# Shaping an antibody Fv against a Thermanaerovibrio DUF503 protein

Target sequence: MTARGWIGYLKVDLLSSSFQTLKDRRSWIRSTLDQARGKFNVSVGDLSPDGAVTRVTLCFALAGSSSSDVEGRLGSLRSLVSRMAEDHGLEVLDFWEEVLCDDDI

Starting Fv: VH: EVQLEQSGAELMKPGASVKISCKATGYTLSKYFIEWIKQRPGHSLEWIGEINPKYNYIYYNEKVKGKVTFTADASSNTAYMQLSSLTSEDSAVYYCARMTGPDDYWGQGTTLTVSS VL: DIELTQSPATLSVTPGDSVSLSCRASQSVGYNLHWYQQKSHESPRLLIKYASTLQSGIPSRFSGSGSGTDFTLSINSVETEDFGVYFCQQFSYYPSTFGGGTKLDIK

Co-folded model of the target and the binder:
Amino acid sequence: MTARGWIGYLKVDLLSSSFQTLKDRRSWIRSTLDQARGKFNVSVGDLSPDGAVTRVTLCFALAGSSSSDVEGRLGSLRSLVSRMAEDHGLEVLDFWEEVLCDDDI
Amino acid sequence: EVQLEQSGAELMKPGASVKISCKATGYTLSKYFIEWIKQRPGHSLEWIGEINPKYNYIYYNEKVKGKVTFTADASSNTAYMQLSSLTSEDSAVYYCARMTGPDDYWGQGTTLTVSS
Amino acid sequence: DIELTQSPATLSVTPGDSVSLSCRASQSVGYNLHWYQQKSHESPRLLIKYASTLQSGIPSRFSGSGSGTDFTLSINSVETEDFGVYFCQQFSYYPSTFGGGTKLDIK
């Protein structure tokens, strides 16, 4: 029998009318990624292009020993990110989720 | 070793305020959310809300809005929950917990009794 | 708020019996459903995370299953140390909520 590893990925695309400066945007992104990392022990990335105050694209990755653990953690992460976005007047445009078993790689 | 140590039992009168402490040892408090949970005798667990101490990012359950205030002190590595305008409905055991990561850590509970 | 309904409210069993405890959510929570055990005068103890992931240090006689709205905690060959109250919790939606509990009496 072969032990299986599971990988989860979440990408989120956000639109904001509330950031006044690139500094405000950077601060919110840093805070959001740091809080997600601490709460869910995930790897985080800022995929946003420089110079755009109104758009934010973030990504998250995690590994686990079961599909339900990985899918559940992604669900909780999605809920937190949605809440943090809503609290700052950002609109979620899209979530992209993928869960893979290491047999699929 | 991670531990959450809560302050001792409180006996209070209606209308008073109380502040329950939750001291973290074995990790830096500001790295993780702290959850607060209420349990009245013979009742289920009620999630009160959470705080990220680093960012002071707080969510209060709507059912306790106006009743509860979360704070944290980095220098003492301690989180606090204050309850105001106490009534008999506030009599319960209160827990702090770190529910994130691979392991959960719970405080031992603080019993609050509000009687006239 | 997501309502979690646990059944039965109380279950009396003889050590060695196998039992199943139910938790039903008022809307889908995916796999975001956790099970706790609470013994008298103790803090809750996490048993199962994300529907089916057994926590470190928890005996293998405990298992969890389900997704969406219907979840089951199973205990094979109940032992005397298993009596207490069992709660389910969801964190798919804010606020997090707990079920009303199932009391497991060993008799």
């Amino acid at each position: 029998m072969t032990a299986r590893g599971w990988i989860g990925y979440l990408k989120v695309d956000l639109l904001s009318s509330s950031f006044q400066t690139l500094k405000d945007r950077r601060s919110w992104i840093r805070s959001t990624l740091d809080q997600a990392r601490g709460k869910f022990n995930v790897s985080v990335g800022d995929l946003s292009p420089d110079g755009a105050v109104t758009r934010v694209t973030l990504c998250f990755a995690l590994a686990g020993s079961s599909s339900s653990d990985v899918e559940g953690r992604l669900g909780s992460l999605r809920s937190l990110v949605s809440r943090m976005a809503e609290d700052h007047g950002l609109e979620v445009l899209d979530f992209w989720e993928e869960v893979l078993c290491d047999d699929d790689i | 070793e991670v531990q959450l140590e809560q302050s001792g039992a409180e006996l209070m009168k209606p209308g008073a305020s109380v502040k329950i402490s939750c001291k973290a040892t074995g990790y830096t408090l500001s790295k993780y959310f702290i959850e607060w949970i209420k349990q009245r005798p013979g009742h289920s667990l009620e999630w009160i809300g959470e705080i990220n101490p680093k960012y002071n990012y707080i969510y209060y359950n709507e059912k306790v809005k106006g009743k509860v205030t979360f704070t944290a002190d980095a220098s003492s590595n301690t989180a606090y929950m204050q309850l105001s305008s106490l009534t008999s409905e506030d009599s319960a055991v209160y827990y702090c917990a770190r529910m994130t990561g691979p392991d959960d850590y719970w405080g031992q509970g603080t019993t609050l009794t509000v009687s006239s | 708020d997501i309502e979690l309904t646990q059944s039965p409210a109380t279950l009396s069993v003889t050590p060695g019996d196998s039992v199943s405890l139910s938790c039903r959510a008022s809307q889908s929570v995916g796999y975001n459903l956790h099970w706790y055990q609470q013994k008298s005068h103790e803090s809750p103890r996490l048993l199962i995370k994300y529907a089916s992931t057994l926590q470190s240090g928890i005996p293998s006689r405990f298992s969890g299953s389900g997704s969406g709205t219907d979840f089951t905690l199973s205990i094979n060959s109940v032992e005397t140390e298993d009596f207490g109250v069992y709660f389910c919790q969801q964190f798919s939606y804010y606020p997090s909520t707990f079920g009303g509990g199932t009391k497991l009496d060993i008799k």

The target is a DUF503 domain-containing protein from Thermanaerovibrio, and the site is mostly helical. The heavy chain mainly faces the target stretch from R30 to F40, where heavy-chain E35 and E50 form salt bridges with target K39. The light chain lies along the stretch from S68 to D87, and both chains reach target R83.

Every structure and outcome here comes from computation, and none has been confirmed by experiment. Numbering is sequential along each chain, with no antibody scheme applied. Each step is compared with the baseline, meaning the best design so far.

## Heavy-chain CDR-H2 and light-chain CDR-L1

Step 1. Here is the call for heavy-chain N52D with light-chain N32E: predicted binding is sharply down. In the baseline, heavy-chain N52 hydrogen-bonds to target Q35, and light-chain N32 to target S76. Both swaps replace a neutral amide with a carboxylate, which cannot donate a hydrogen bond and is costly to bury. That may be the problem, but the variant has no reliable pose and the effects cannot be separated. Neither swap is kept.

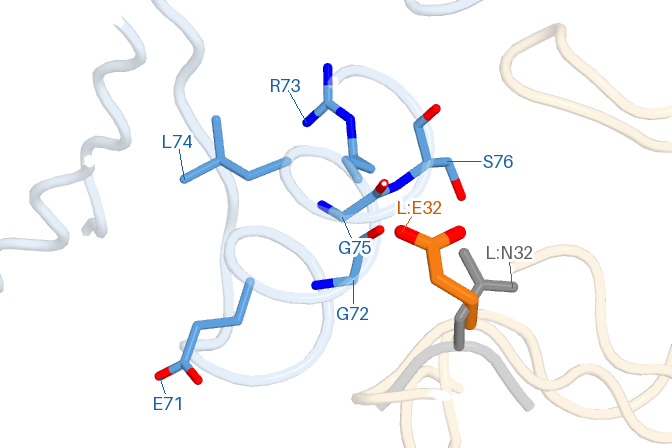
Light-chain N32E overlaid on the baseline pose near target E71 to S76, with the old side chain gray, the new one orange and target residues blue. Dashes in these pictures mark polar contacts in a single prediction; the discussion ignores those that don't recur across predictions.

Step 2. For the heavy-chain N52Y variant, predicted binding to the target deteriorates badly. The small asparagine fits against target Q35, while the tyrosine version cannot be placed with confidence. A plausible reading is that a ring needs more room than this spot offers, so N52 stays.

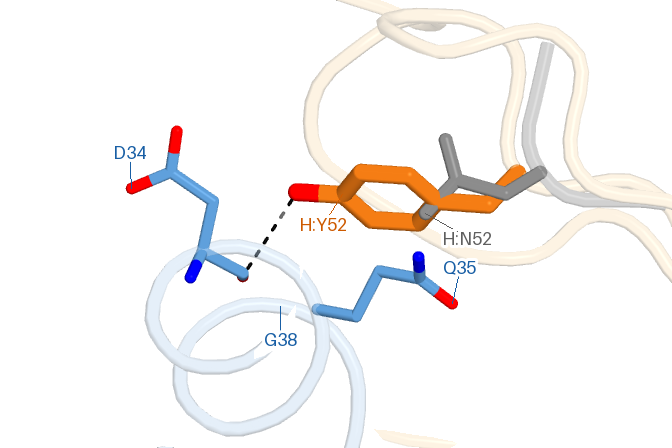
Heavy-chain N52Y beside target D34, Q35 and G38.

Step 3. If the binder takes on heavy-chain K54E, its engagement with the target is expected to be impaired. The lysine forms a salt bridge with target D34, whereas the glutamate finds no lasting partner. Losing the pair and bringing like charges together would account for the drop. The baseline keeps K54.

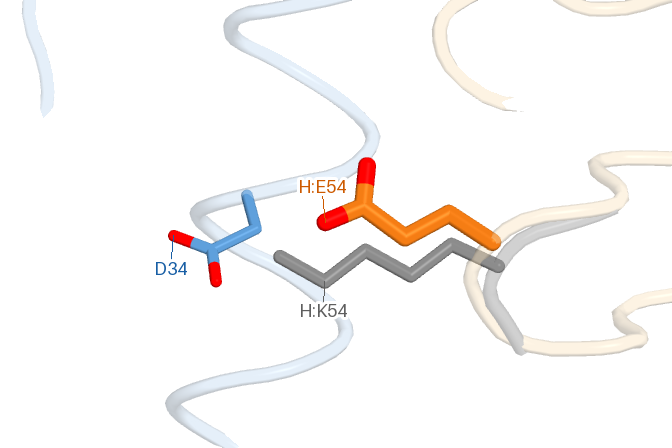
Heavy-chain K54E beside target D34.

## CDR-L3 and its neighbouring loops

Step 4. The thing to know about light-chain F91Y is that it strengthens the modelled interaction. The phenylalanine only grazes target K39 and S76. The tyrosine hydrogen-bonds to K39 and also makes a backbone hydrogen bond to S76. The added hydroxyl seems to give the lysine another polar partner without sacrificing the ring. F91Y joins the baseline.

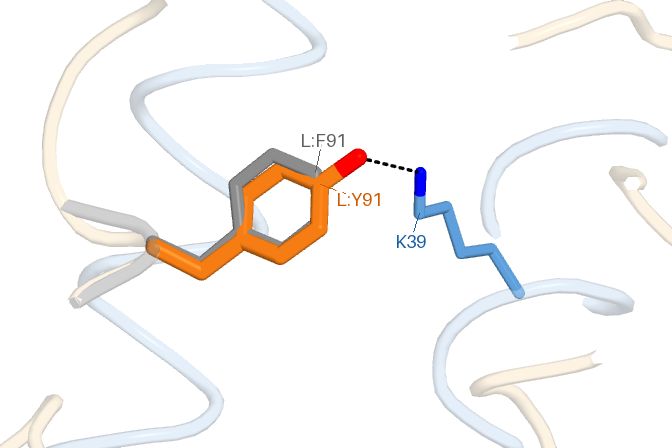
Light-chain F91Y beside target K39.

Step 5. The call for heavy-chain P102L with light-chain Y31T is that predicted binding is up. In CDR-H3, the proline has no consistent contact, while the leucine rests against target N41. In CDR-L1, the tyrosine lies against target S68 and E71. The threonine gives up E71, stays against S68 and hydrogen-bonds to the backbone of target S68 and G72. Elsewhere, heavy-chain F33 gains contact with target L80.

A short hydroxyl side chain may suit the helix backbone that a glycine leaves accessible, and leucine offers more reach than proline. Neither swap is tested alone, so the credit belongs to the pair, and both carry forward.

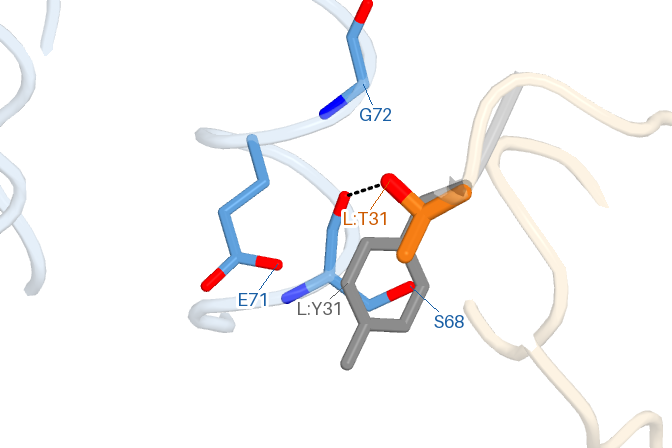
Light-chain Y31T beside target S68, E71 and G72.

Step 6. For the light-chain Y94R variant, computed binding falls steeply. The tyrosine lies across target S79, L80 and R83, and with arginine no dependable pose emerges. The swap removes an aromatic surface and brings positive charge near target K39 and R83, and either could be responsible. It is dropped.

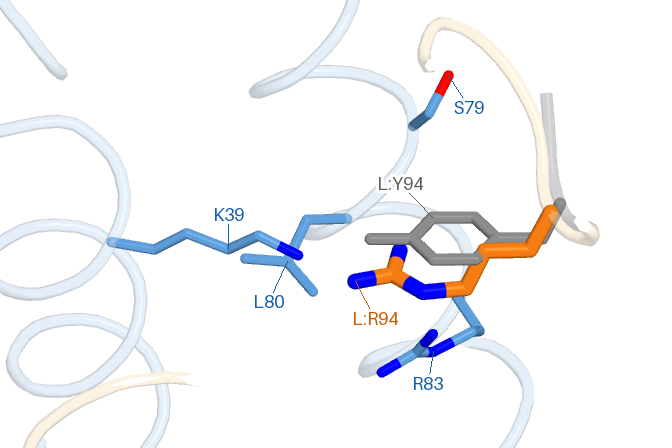
Light-chain Y94R overlaid on the baseline pose near target K39, S79, L80 and R83.

Step 7. If the binder takes on light-chain S92L, its engagement is predicted to be enhanced. The backbone hydrogen bond to target S79 survives, since it does not need the serine hydroxyl, and the leucine adds contact with target G75. A glycine leaves a shallow hollow on a helix, which a nonpolar side chain can plausibly fill. S92L enters the baseline.

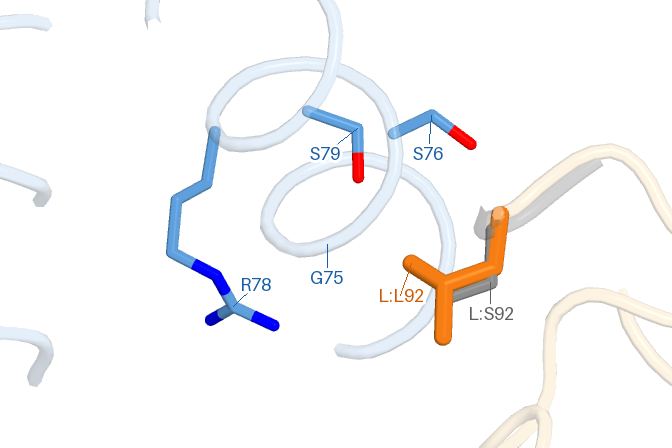
Light-chain S92L beside target G75, S76, R78 and S79.

Step 8. The thing to know about light-chain Y94R, now tried alongside L92, is that it again greatly weakens the predicted interaction. The ring that covers target S79, L80 and R83 is gone, and the pose is again uncertain. The added packing nearby apparently cannot compensate, so Y94 stays.

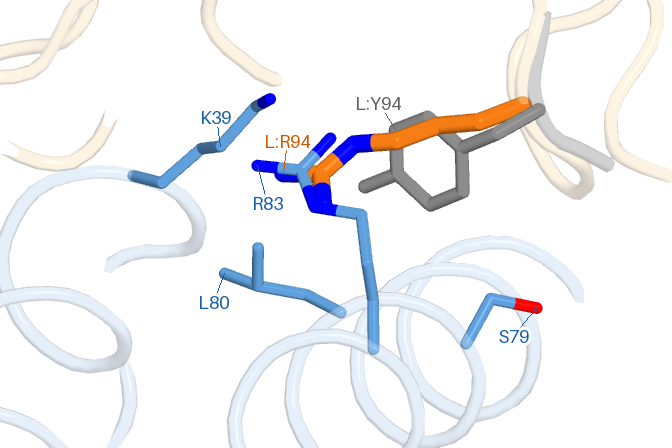
Light-chain Y94R overlaid on the updated baseline pose, with target K39, S79, L80 and R83.

## CDR-L2, CDR-H3 and CDR-L3

Step 9. Here is the call for light-chain Y50E: modelled binding is far down. The tyrosine sits against target D69, G72 and R73, with a backbone hydrogen bond to target S68. The glutamate variant gives no trustworthy structure. It probably suffers from losing a broad, flat side chain and from placing an acid near D69. The baseline is unchanged.

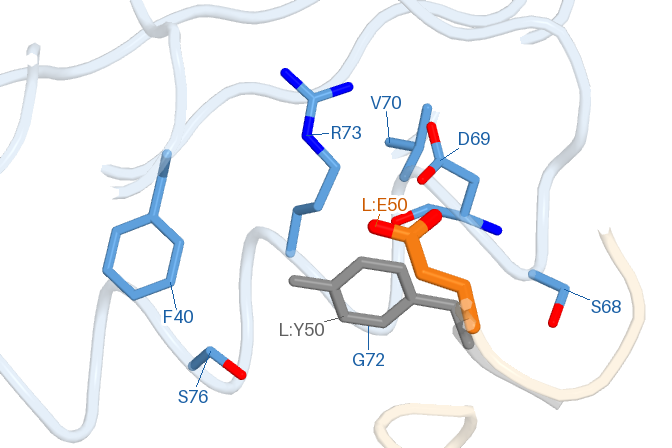
Light-chain Y50E overlaid on the baseline pose, with target residues including S68, D69, G72 and R73.

Step 10. For the heavy-chain T100V variant, predicted binding persists about unchanged. In this baseline the threonine only brushes target G38 and K39, and the valine only brushes K39. Trading a hydroxyl for a methyl seems to matter little with so loose a contact. The swap is not kept.

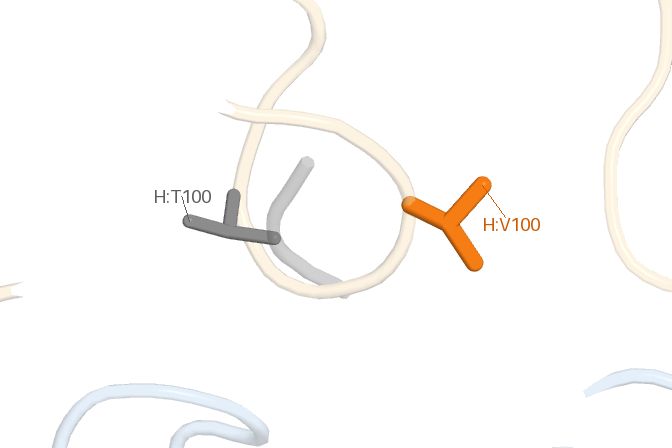
Heavy-chain T100V, with the old binder overlaid on the new pose and no target residue close enough to draw.

Step 11. If the binder takes on light-chain Y94Q, its engagement is expected to be severely impaired. The glutamine still touches target R83 and even hydrogen-bonds to it, but the tyrosine's contacts with target S79 and L80 disappear. Because glutamine is neutral, charge repulsion cannot explain every loss at this position. The missing ring is the likelier common cause, and Y94 remains.

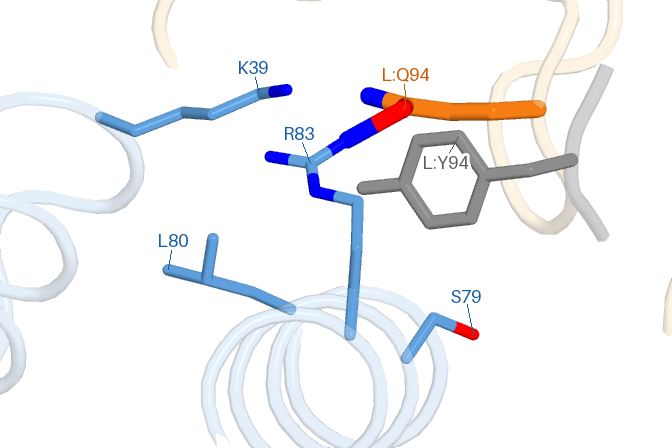
Light-chain Y94Q beside target K39, S79, L80 and R83.

## The CDR-H2 and CDR-L2 flanks

Step 12. The thing to know about heavy-chain Y55L with light-chain Y50M is that the pair greatly weakens the computed interaction. Heavy-chain Y55 covers target S31, D34 and Q35 and hydrogen-bonds to D34, while light-chain Y50 covers target D69, G72 and R73. The variant cannot be placed reliably. Nonpolar bulk seems a poor substitute for tyrosine at one or both positions, and neither swap is kept.

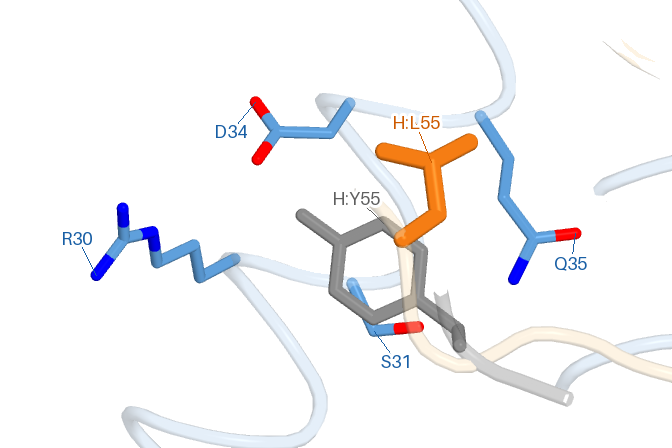
Heavy-chain Y55L beside target R30, S31, D34 and Q35.

Step 13. The call for heavy-chain Y57L with light-chain S52Y is that predicted binding is heavily down. In the baseline, heavy-chain Y57 contacts target Q35, R83, M84 and D87 and hydrogen-bonds to R83 and D87. Light-chain S52 hydrogen-bonds to target S68. A leucine side chain cannot form hydrogen bonds, and a tyrosine may crowd the serine's spot. With no credible pose and no separate tests, the blame stays unassigned, and both swaps are dropped.

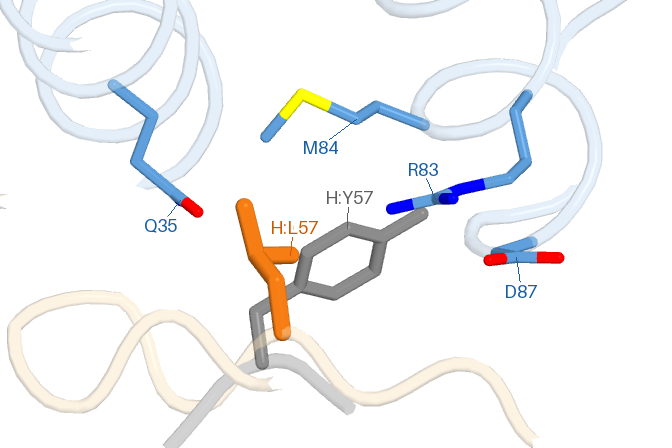
Heavy-chain Y57L overlaid on the baseline pose near target Q35, R83, M84 and D87.

Step 14. For the light-chain T53L variant, modelled binding stays roughly level. In this baseline the threonine merely skims target S66 and D69, and the leucine settles against D69. A nonpolar contact with a charged residue probably earns little, and the baseline keeps T53.

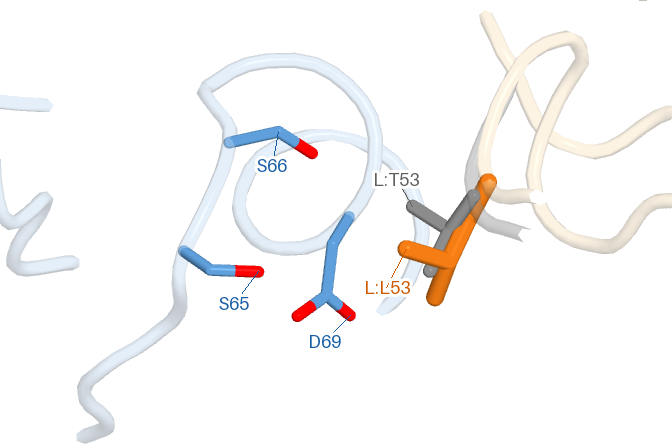
Light-chain T53L beside target S65, S66 and D69.

## Around target R83 and K39

Step 15. If the binder takes on heavy-chain Y59F and light-chain Y94N, its engagement is predicted to be much impaired. Heavy-chain F59 lies against target R83 as the tyrosine does, while light-chain N94 keeps R83 but loses target S79 and L80. Further away, heavy-chain F33 leaves target L80, heavy-chain Y57 stops packing against target D87, and light-chain Y91 loses its backbone hydrogen bond to target S76. The resemblance to Y94Q makes Y94N the likelier cause, though this step does not isolate it. Neither swap carries forward.

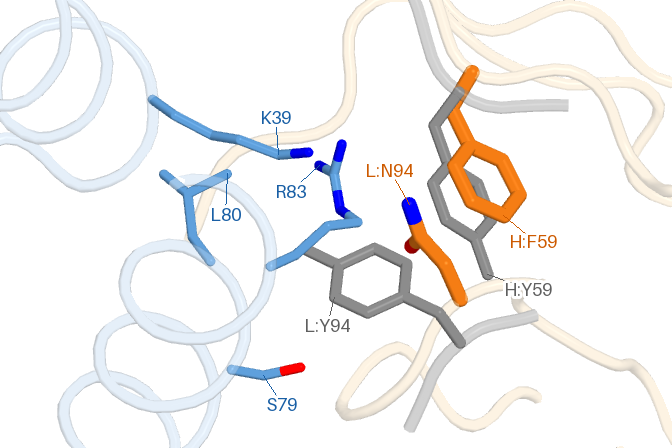
Light-chain Y94N and heavy-chain Y59F beside target K39, S79, L80 and R83.

Step 16. The thing to know about heavy-chain T100N is that it leaves the predicted interaction essentially alone. Like the threonine, the asparagine makes only glancing contact with target G38 and K39. Together with T100V, this suggests a position that tolerates small side chains, polar or not. T100 stays.

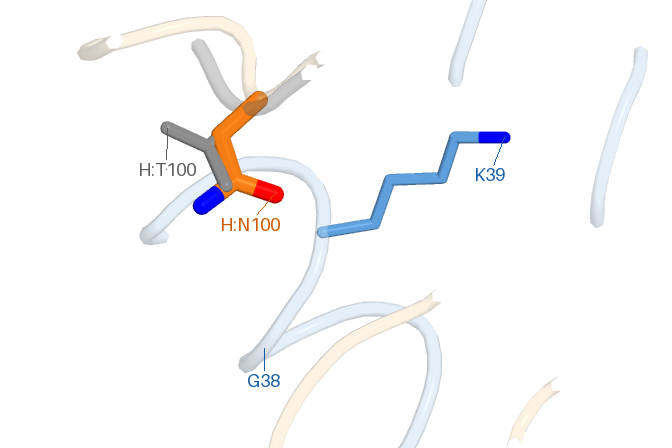
Heavy-chain T100N beside target G38 and K39.

## The whole interface

The best design is the baseline set in step 7, carrying heavy-chain P102L and light-chain Y31T, F91Y and S92L. Its predicted binding is far better than that of the starting Fv, and its interface is modelled with confidence.

Final Fv: VH: EVQLEQSGAELMKPGASVKISCKATGYTLSKYFIEWIKQRPGHSLEWIGEINPKYNYIYYNEKVKGKVTFTADASSNTAYMQLSSLTSEDSAVYYCARMTGLDDYWGQGTTLTVSS VL: DIELTQSPATLSVTPGDSVSLSCRASQSVGTNLHWYQQKSHESPRLLIKYASTLQSGIPSRFSGSGSGTDFTLSINSVETEDFGVYFCQQYLYYPSTFGGGTKLDIK

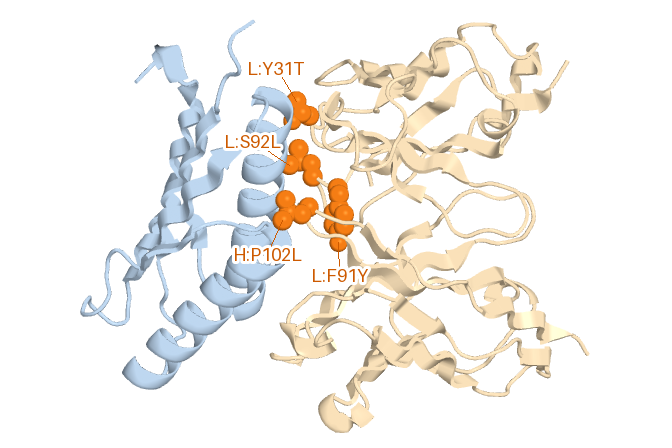
The whole final complex, with the target pale blue, the binder pale orange and the side chains that differ from the start as orange spheres.

The predictions favor tyrosines spread over the target's helices. The clearest case is light-chain Y94 over target S79, L80 and R83, followed by light-chain Y50 over target D69, G72 and R73. Heavy-chain Y55 and Y57 also look worth keeping, though they are changed only in paired swaps.

They also favor matched polar partners: heavy-chain K54 for target D34, a small heavy-chain N52 beside target Q35, and light-chain Y91 for target K39. Heavy-chain E35 and E50 pair with that lysine too, but are never varied. Leucine suits light-chain position 92 over target G75, and heavy-chain L102 with light-chain T31 is favored as a pair. Heavy-chain position 100 and light-chain position 53 tolerate the swaps tried, without gain.

On the same evidence, avoid replacing the contact tyrosines with non-aromatic residues, putting an acid at heavy-chain position 54 or light-chain position 50, fitting a large ring at heavy-chain position 52, or making heavy-chain N52 and light-chain N32 acidic together.